Stepwise mutation of a minibinder against a GIY-YIG domain protein

The target was a GIY-YIG domain-containing protein from Alphaproteobacteria: MLLAGGFEHTADWVLVSGDLRPSEVLPKRRGVYAFMKDDDALYVGVATMGLAKRLYFYGRPGVTQRTSQRIGAALKAELEAGATIRIFTASPPDLEWNGLPVAGDAGLELGLIQTFRPPWNLRSSKAASSPGSL

The starting design was a 74-residue minibinder: GGEDPDDEDEELDDEEFFLRMAAFLEKRFREMVRRGELSPGEQEEFKARHLAQASRALPDNPALLEKFKRVFLQ

Computed backbone of the complex, before any changes:
């Protein structure tokens, strides 16, 4: 099932000789991405550095890129198990509220996480966290 | 952004990124051909698709696009 509202299936995750990469050359522009297994969103993110480069780091995370390390490992495990994971992207415009700037991609990312509760997003479970957990 | 601090903290040189991507696509192409997964027409479509993608990603850097082509189409 394709997402309504301007998302496109732009690539699949592929693993070639241990090298995890998107199957296609993604655009450099910023945007929102979702990693889809069938109709299930496993992860939703925003790429302020640009879609091409942000997704590259899931296959080649730097030593301090802990999210990239975690999600990259999860992607590899799924692909090694024979799953297909599709990459959907969108580049919504920025918005305004009473003349104040609203980042369209960050707002969309949050809305998708709250709606779909993707299992790999930390915020999928944080809405259930107690304020007193500190 | 959002919950992902990695999005803000790492730099990647365009030349390094696109040449690594060209090499990856060339390797993937060779493996698909070896496995018989692409007809001759699909081979040409694969090449045309990725070159168009690279061209759209590098509208202001024709020198890097030419390097990309040399690596990908070797």
């Amino acid at each position: 099932m394709l997402l309504a509202g301007g998302f496109e299936h732009t690539a699949d995750w592929v693993l070639v000789s241990g090298d995890l990469r998107p199957s296609e050359v993604l655009p450099k522009r910023r945007g929102v991405y979702a990693f889809m297994k069938d109709d299930d969103a496993l992860y939703v993110g925003v790429a302020t550095m640009g879609l091409a480069k942000r997704l590259y780091f899931y296959g080649r995370p730097g030593v301090t890129q802990r999210t990239s390390q975690r999600i990259g490992a999860a992607l590899k495990a799924e692909l090694e198990a024979g799953a297909t994971i599709r990459i959907f992207t969108a580049s919504p415009p920025d918005l305004e509220w009473n003349g104040l700037p609203v980042a369209g991609d960050a707002g969309l990312e949050l809305g998708l996480i709250q709606t779909f509760r993707p299992p790999w997003n930390l915020r999928s479970s944080k809405a259930a966290s107690s304020p007193g957990s500190l | 952004g959002g919950e992902d601090p990695d999005d803000e903290d790492e730099e990647l040189d365009d030349e390094e990124f696109f040449l690594r991507m060209a090499a990856f696509l060339e390797k993937r192409f060779r493996e698909m051909v070896r496995r018989g997964e692409l007809s001759p027409g699909e081979q040409e479509e694969f090449k045309a698709r990725h070159l168009a993608q690279a061209s759209r990603a590098l509208p202001d850097n024709p020198a890097l696009l030419e390097k990309f082509k040399r690596v990908f189409l070797q």

The binder's acidic opening loop lay along a basic region of the target that included Arg54 and Arg123. Its first helix ran from target Lys53 and Tyr56, past Val25, to a strand surface bearing Val14 and Val16. Its second helix met target Glu24 and Val25, and its third also reached Val25.

All structures and outcomes here came from prediction, not from measurement. Each candidate was compared with its parent, the best design up to that point.

The first candidate changed glutamate 3 to aspartate in the loop, and phenylalanine 17 to valine and phenylalanine 18 to tyrosine in the first helix. The calculation favored it, and it became the parent. Asp3 kept hydrogen bonds to target Asn121 and the Leu122 backbone but lost the salt bridge to Arg123. Val17 added packing against target Lys53, while Tyr18 reached Ala52 and hydrogen-bonded to the backbone of Leu26 and Lys28. Adding a hydroxyl to an already packed ring plausibly helped, though no mutation was tested alone.

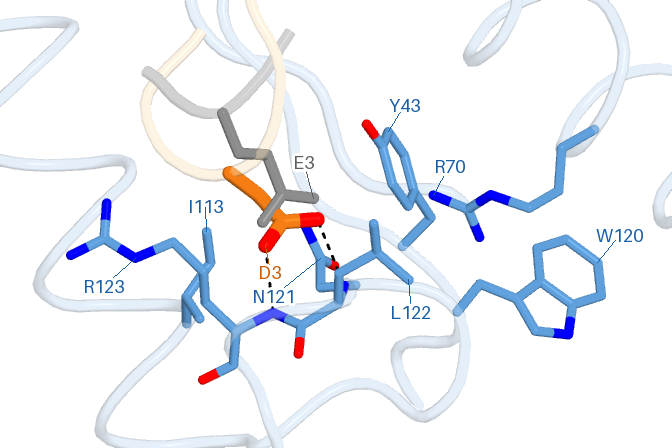
Glutamate 3 to aspartate, with the old side chain gray, the new one orange, and target residues including Asn121, Leu122 and Arg123 blue. Only one of the repeated predictions is pictured each time, with dashes for its possible hydrogen bonds; a bond that most other predictions lack is treated as absent in the text.

Mutating phenylalanine 24 to histidine, in the first helix, was disfavored. The phenyl ring had rested against target Val14, Val16, Asp19 and Arg21, whereas the smaller, more polar histidine retained only Val16 and Arg21. With no other mutation to compensate, the lost packing may have been the cost.

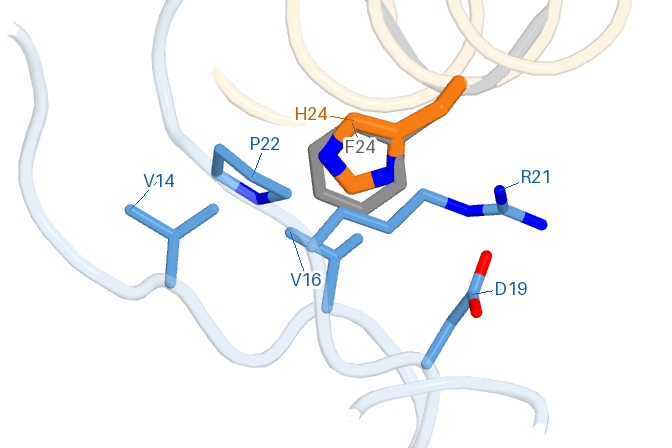
Phenylalanine 24 to histidine, beside target Val14, Val16, Asp19 and Arg21.

Aspartate 7 to alanine, paired with tyrosine 18 to methionine, was strongly disfavored. Ala7 left target Gln65 and only grazed Met49. Met18 kept target Val25 but gave up Lys28, Ala52 and the tyrosine's hydrogen bonds. Both mutations removed polar groups, and either could have been responsible.

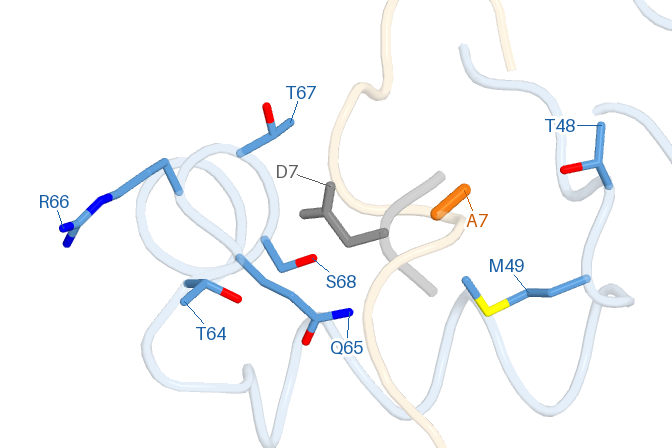
Aspartate 7 to alanine, near target Met49, Gln65 and Ser68.

In the second helix, arginine 49 to phenylalanine was combined with histidine 50 to leucine. The calculation heavily disfavored the pair and could not place the binder reliably. Arg49 had formed a salt bridge, and His50 a hydrogen bond, with target Glu24. Hydrophobic replacements can offer a carboxylate neither, which probably explained the result.

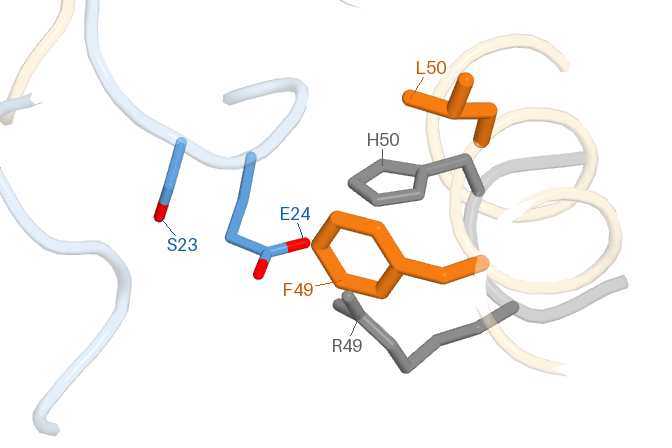
Arginine 49 to phenylalanine and histidine 50 to leucine, overlaid on the parent's pose beside target Ser23 and Glu24.

A candidate carrying aspartate 7 to tryptophan and tyrosine 18 to histidine was also strongly disfavored, and its pose was uncertain. Tryptophan may have been too bulky near target Gln65, or histidine too short to reach the target backbone at Leu26 and Lys28 as tyrosine had.

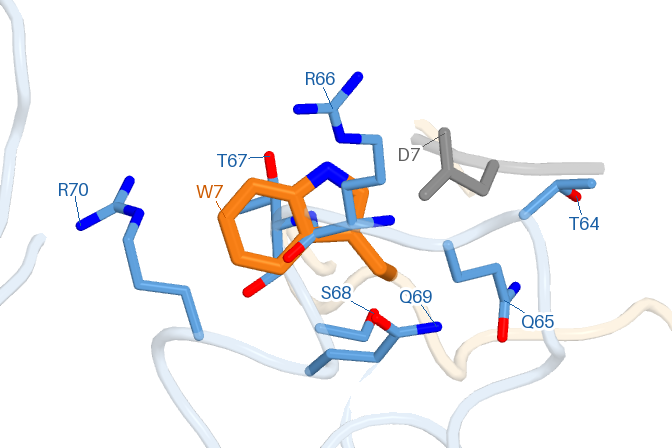
Aspartate 7 to tryptophan, overlaid on the parent's pose near target Gln65, Thr67 and Ser68.

Next came aspartate 6 to tryptophan, arginine 28 to lysine and glutamine 53 to serine, a set disfavored by a wide margin. Loop position 6 had no stable contact before or after, and Ser53, in the second helix, packed against target Val25. In the first helix, Arg28 had lain on target Val14 and Val16, but lysine only brushed Val14 and Ser23. Loop hydrogen bonds to target Asn121 and Tyr43 also disappeared, so the cost may have been spread across the interface.

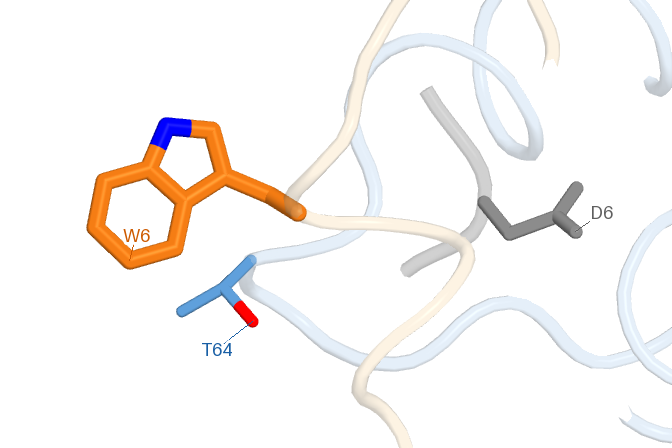
Aspartate 6 to tryptophan near target Thr64, with the parent overlaid on the candidate's pose.

Combining leucine 12 to alanine, phenylalanine 24 to asparagine and arginine 28 to isoleucine made little difference, and the parent stayed. Ala12, in the loop, preserved the backbone hydrogen bond to target Lys53 and the packing against Tyr56 and Phe57. Asn24 touched only target Arg21, and Ile28 only Val16. New links from binder Asp14 to target Lys28 and binder Glu16 to target Tyr56 may have offset those losses. A ring at position 24 was thus dispensable in this combination.

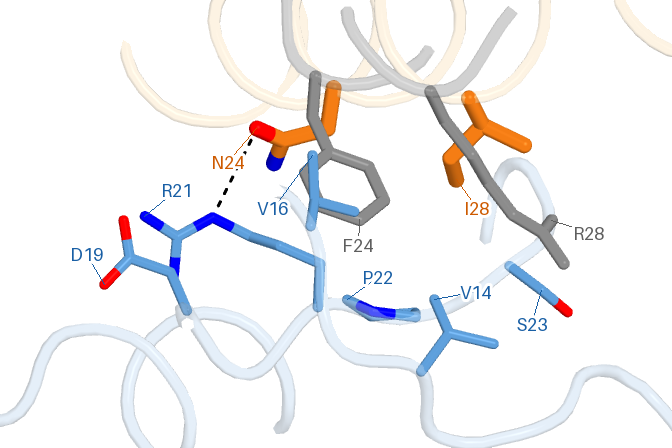
Phenylalanine 24 to asparagine and arginine 28 to isoleucine, beside target Val14, Val16 and Arg21.

The calculation strongly disfavored alanine 57 to glycine and gave no dependable pose. Ala57 had only skimmed target Val25, Leu26 and Pro27, so its contacts hardly explained the size of the effect. Glycine's flexibility may have destabilized the second helix.

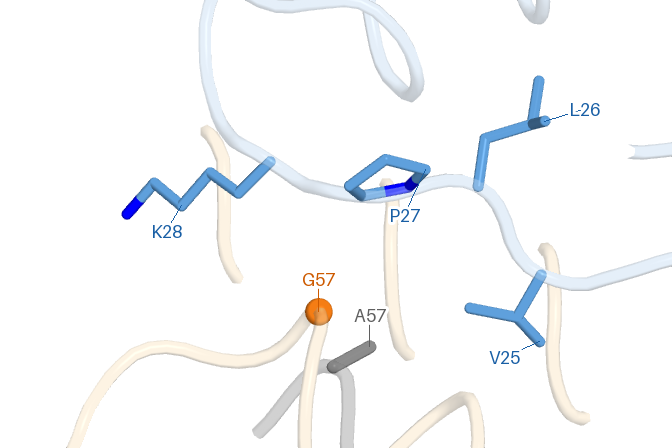
Alanine 57 to glycine, near target Val25, Leu26 and Pro27.

Alanine 54 to lysine, in the same helix, was likewise heavily disfavored, with the binder's placement left in doubt. The alanine had made light contact with target Val25, and a long, charged side chain probably suited that nonpolar spot poorly.

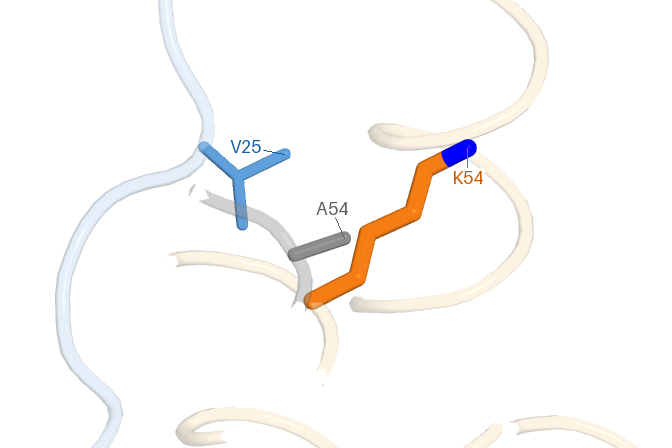
Alanine 54 to lysine, beside target Val25.

Alanine 54 to leucine was disfavored too, though less severely. Leucine did pack against target Val25, but binder Phe68 lost its own contact with that valine, and binder Val17 lost target Ala52. Taken with the lysine result, this suggested that there was little room here, even for a hydrophobic group.

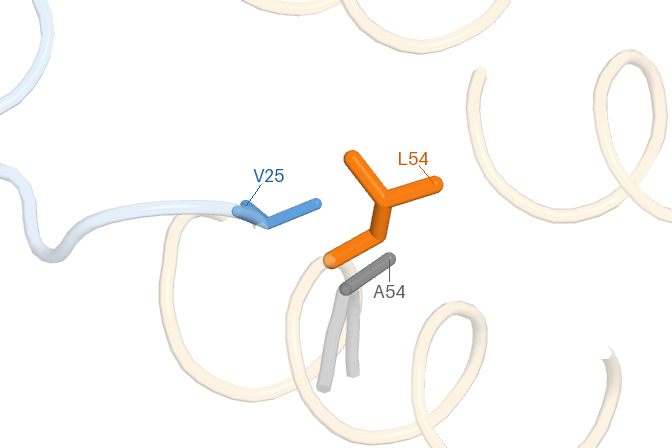
Alanine 54 to leucine, beside target Val25.

Aspartate 4 to glutamate, together with methionine 21 to glutamine, was favored and gave the new parent. The longer loop acid exchanged target Tyr43 and Thr67 for a salt bridge to Arg70 and packing against Leu122. In the first helix, where methionine had leaned on target Glu24, the glutamine hydrogen-bonded to the Pro22 backbone and packed against Val25. Binder Asp9 also gained a salt bridge to target Lys53, while binder Asp3 lost its hydrogen bond to target Asn121. Better polar pairing was a plausible cause, but the credit could not be divided.

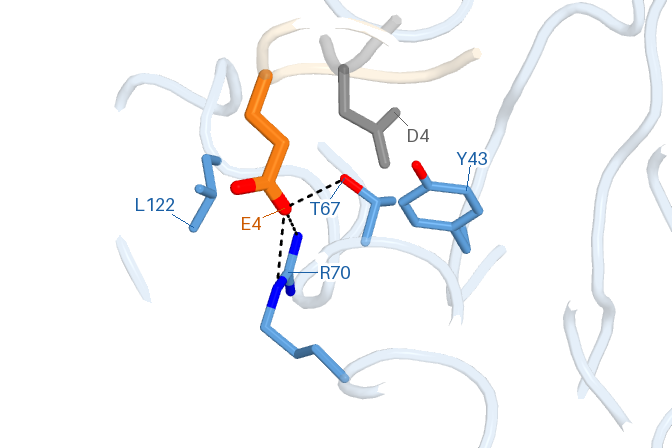
Aspartate 4 to glutamate, among target Tyr43, Thr67, Arg70 and Leu122.

Another candidate joined glutamate 4 to asparagine, aspartate 14 to glutamine and valine 17 to glutamine. It was strongly disfavored and had no reliable pose. The mutations removed the charges that had paired with target Arg70 and Lys53, and put a polar amide where valine had packed against Ala52, Lys53 and Tyr56. Any of these could have contributed.

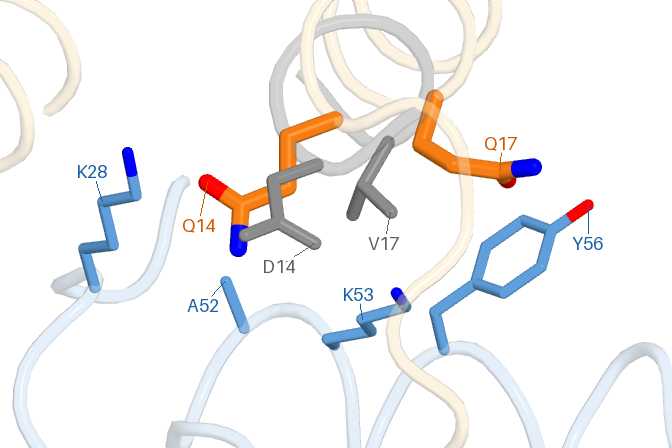
Valine 17 to glutamine and aspartate 14 to glutamine, overlaid on the parent's pose near target Lys28, Ala52, Lys53 and Tyr56.

The calculation was indifferent to aspartate 3 to phenylalanine, which was not kept. Aspartate had touched only target Arg123 in this parent, while the ring also reached Leu110, Ile113 and Asn121. Broader contact at this end of the loop brought no clear advantage.

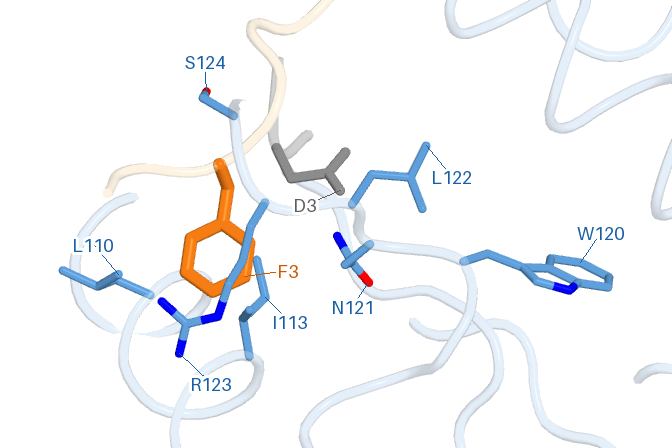
Aspartate 3 to phenylalanine, among target Leu110, Ile113, Asn121 and Arg123.

Arginine 28 to tyrosine was favored, and this candidate became the parent. Both side chains packed against target Val14 and Val16, but a rigid, uncharged ring may have covered the valines better than a flexible, charged chain. Elsewhere, binder Gln21 gained a hydrogen bond to the target's Glu24 backbone and binder Asp3 regained target Asn121, although binder Glu4 lost its bridge to target Arg70.

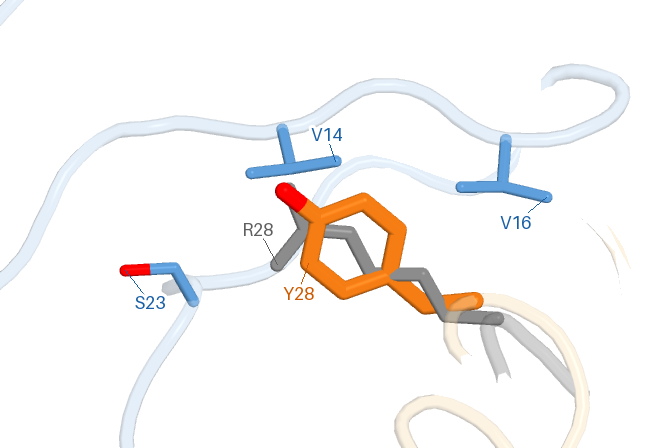
Arginine 28 to tyrosine, beside target Val14, Val16 and Ser23.

Leucine 12 to tyrosine with phenylalanine 24 to histidine was sharply disfavored, leaving no trustworthy pose. Histidine had already been costly alone on the target's Val14 and Val16 surface. Tyrosine may also have crowded the place where leucine met target Tyr56 and Phe57.

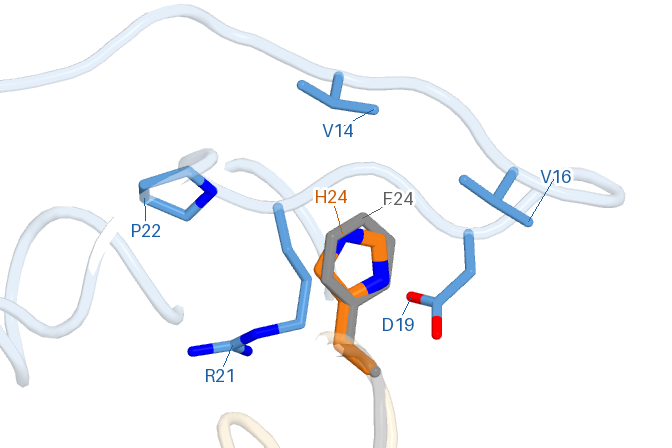
Phenylalanine 24 to histidine, overlaid on the parent's pose beside target Val14, Val16, Asp19 and Arg21.

Glycine 1 to asparagine and lysine 47 to isoleucine together came out about level with the parent, which was retained. Gly1 had only grazed target Arg123 and Lys126, and asparagine made no lasting contact. Position 47, in the second helix, had no steady partner in either form.

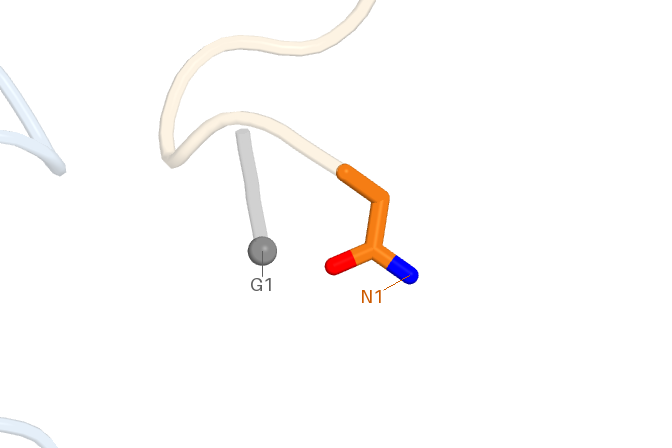
Glycine 1 to asparagine, with the parent overlaid on the candidate's pose and no target residue near enough to draw.

Returning glutamate 4 to aspartate was neither favored nor disfavored, so glutamate stayed. Both acids formed a salt bridge with target Arg54, the shorter one trading a hydrogen bond to Tyr58 for packing against Thr67. This hinted that Gln21 had mattered more in the earlier pair, though the parent had since changed.

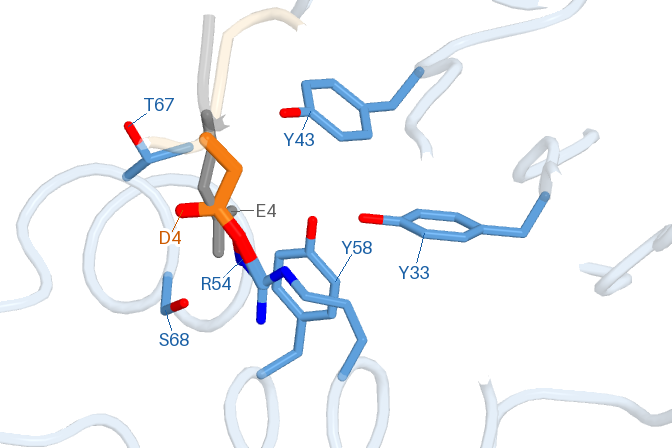
Glutamate 4 to aspartate, near target Arg54, Tyr58 and Thr67.

Glycine 2 to serine, glutamate 8 to arginine and lysine 27 to isoleucine were roughly neutral as a set and were not carried forward. In the loop, Ser2 and Arg8 made only glancing contacts. Ile27, in the first helix, lost lysine's salt bridge to target Asp19 and loosened against Val16, suggesting that this bridge was not essential.

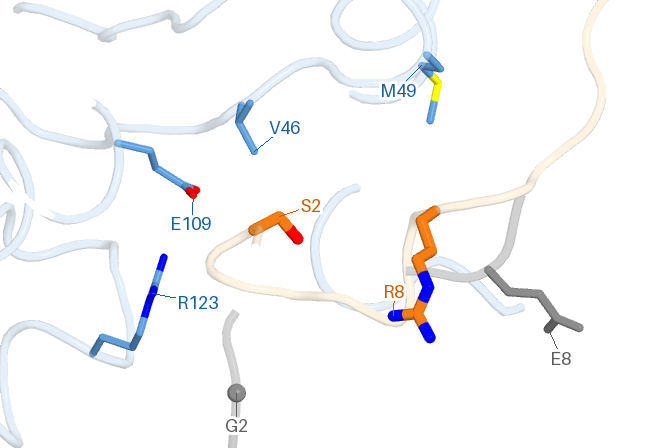
Glycine 2 to serine and glutamate 8 to arginine near target Val46, Met49, Glu109 and Arg123, with the parent overlaid on the candidate's pose.

Valine 17 to tyrosine with arginine 49 to histidine was strongly disfavored. Tyr17 kept target Ala52 and Tyr56 but lost Lys53, and its neighbor Tyr18 lost target Ala52 and the hydrogen bond to Leu26. His49 still hydrogen-bonded to target Glu24, but the salt bridge was gone. Crowding in the first helix, loss of charge in the second, or both could have been the cause.

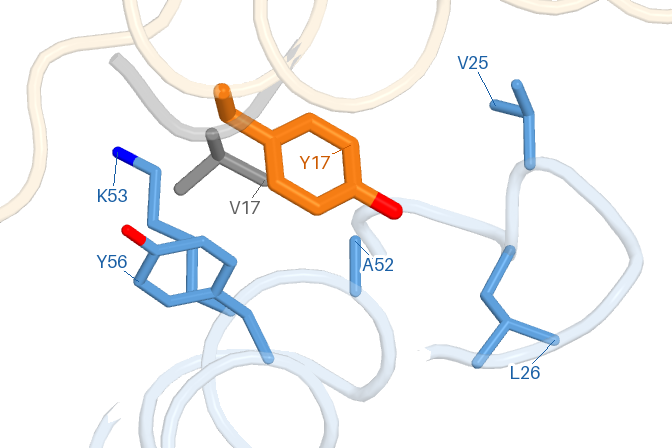
Valine 17 to tyrosine, near target Leu26, Ala52, Lys53 and Tyr56.

The best design overall was the candidate that introduced Tyr28: GGDEPDDEDEELDDEEVYLRQAAFLEKYFREMVRRGELSPGEQEEFKARHLAQASRALPDNPALLEKFKRVFLQ

It differed from the start by Asp3, Glu4, Val17, Tyr18, Gln21 and Tyr28. The calculation strongly favored it over the starting design and modelled its interface with confidence.

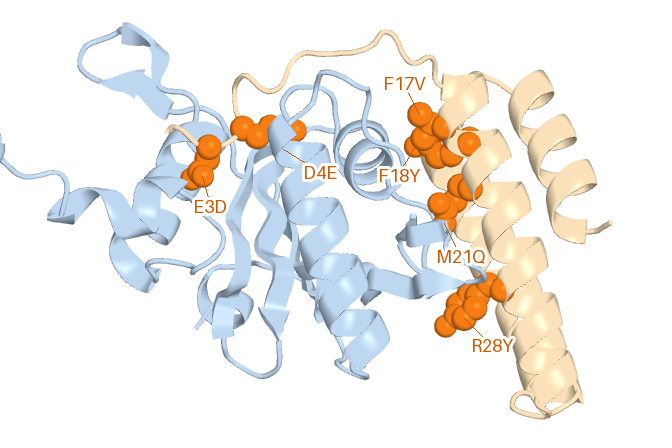
The final complex, with the target pale blue, the binder pale orange, and side chains that differ from the start as orange spheres.

For this target, the predictions favored a first helix that combined nonpolar packing with hydrogen bonds to the target's backbone. Aromatic residues at binder positions 24 and 28 covered target Val14 and Val16, with Tyr28 the only gain traced to a single mutation. Compact Val17 fitted against target Ala52, Lys53 and Tyr56, while binder Tyr18 and Gln21 bonded to the backbone on either side of target Val25. The favored designs also matched charges, with acids at binder positions 4, 7 and 14 facing target Arg54, Lys53 and Lys28, and binder Arg49, supported by His50, facing target Glu24. Most of this evidence came from grouped mutations.

The predictions argued against enlarging binder Ala54, placing glycine at 57 or histidine at 24, and against combinations that removed Tyr18, Arg49, or Asp14 and Val17. They gave no clear reward for extra bulk at the binder's amino terminus.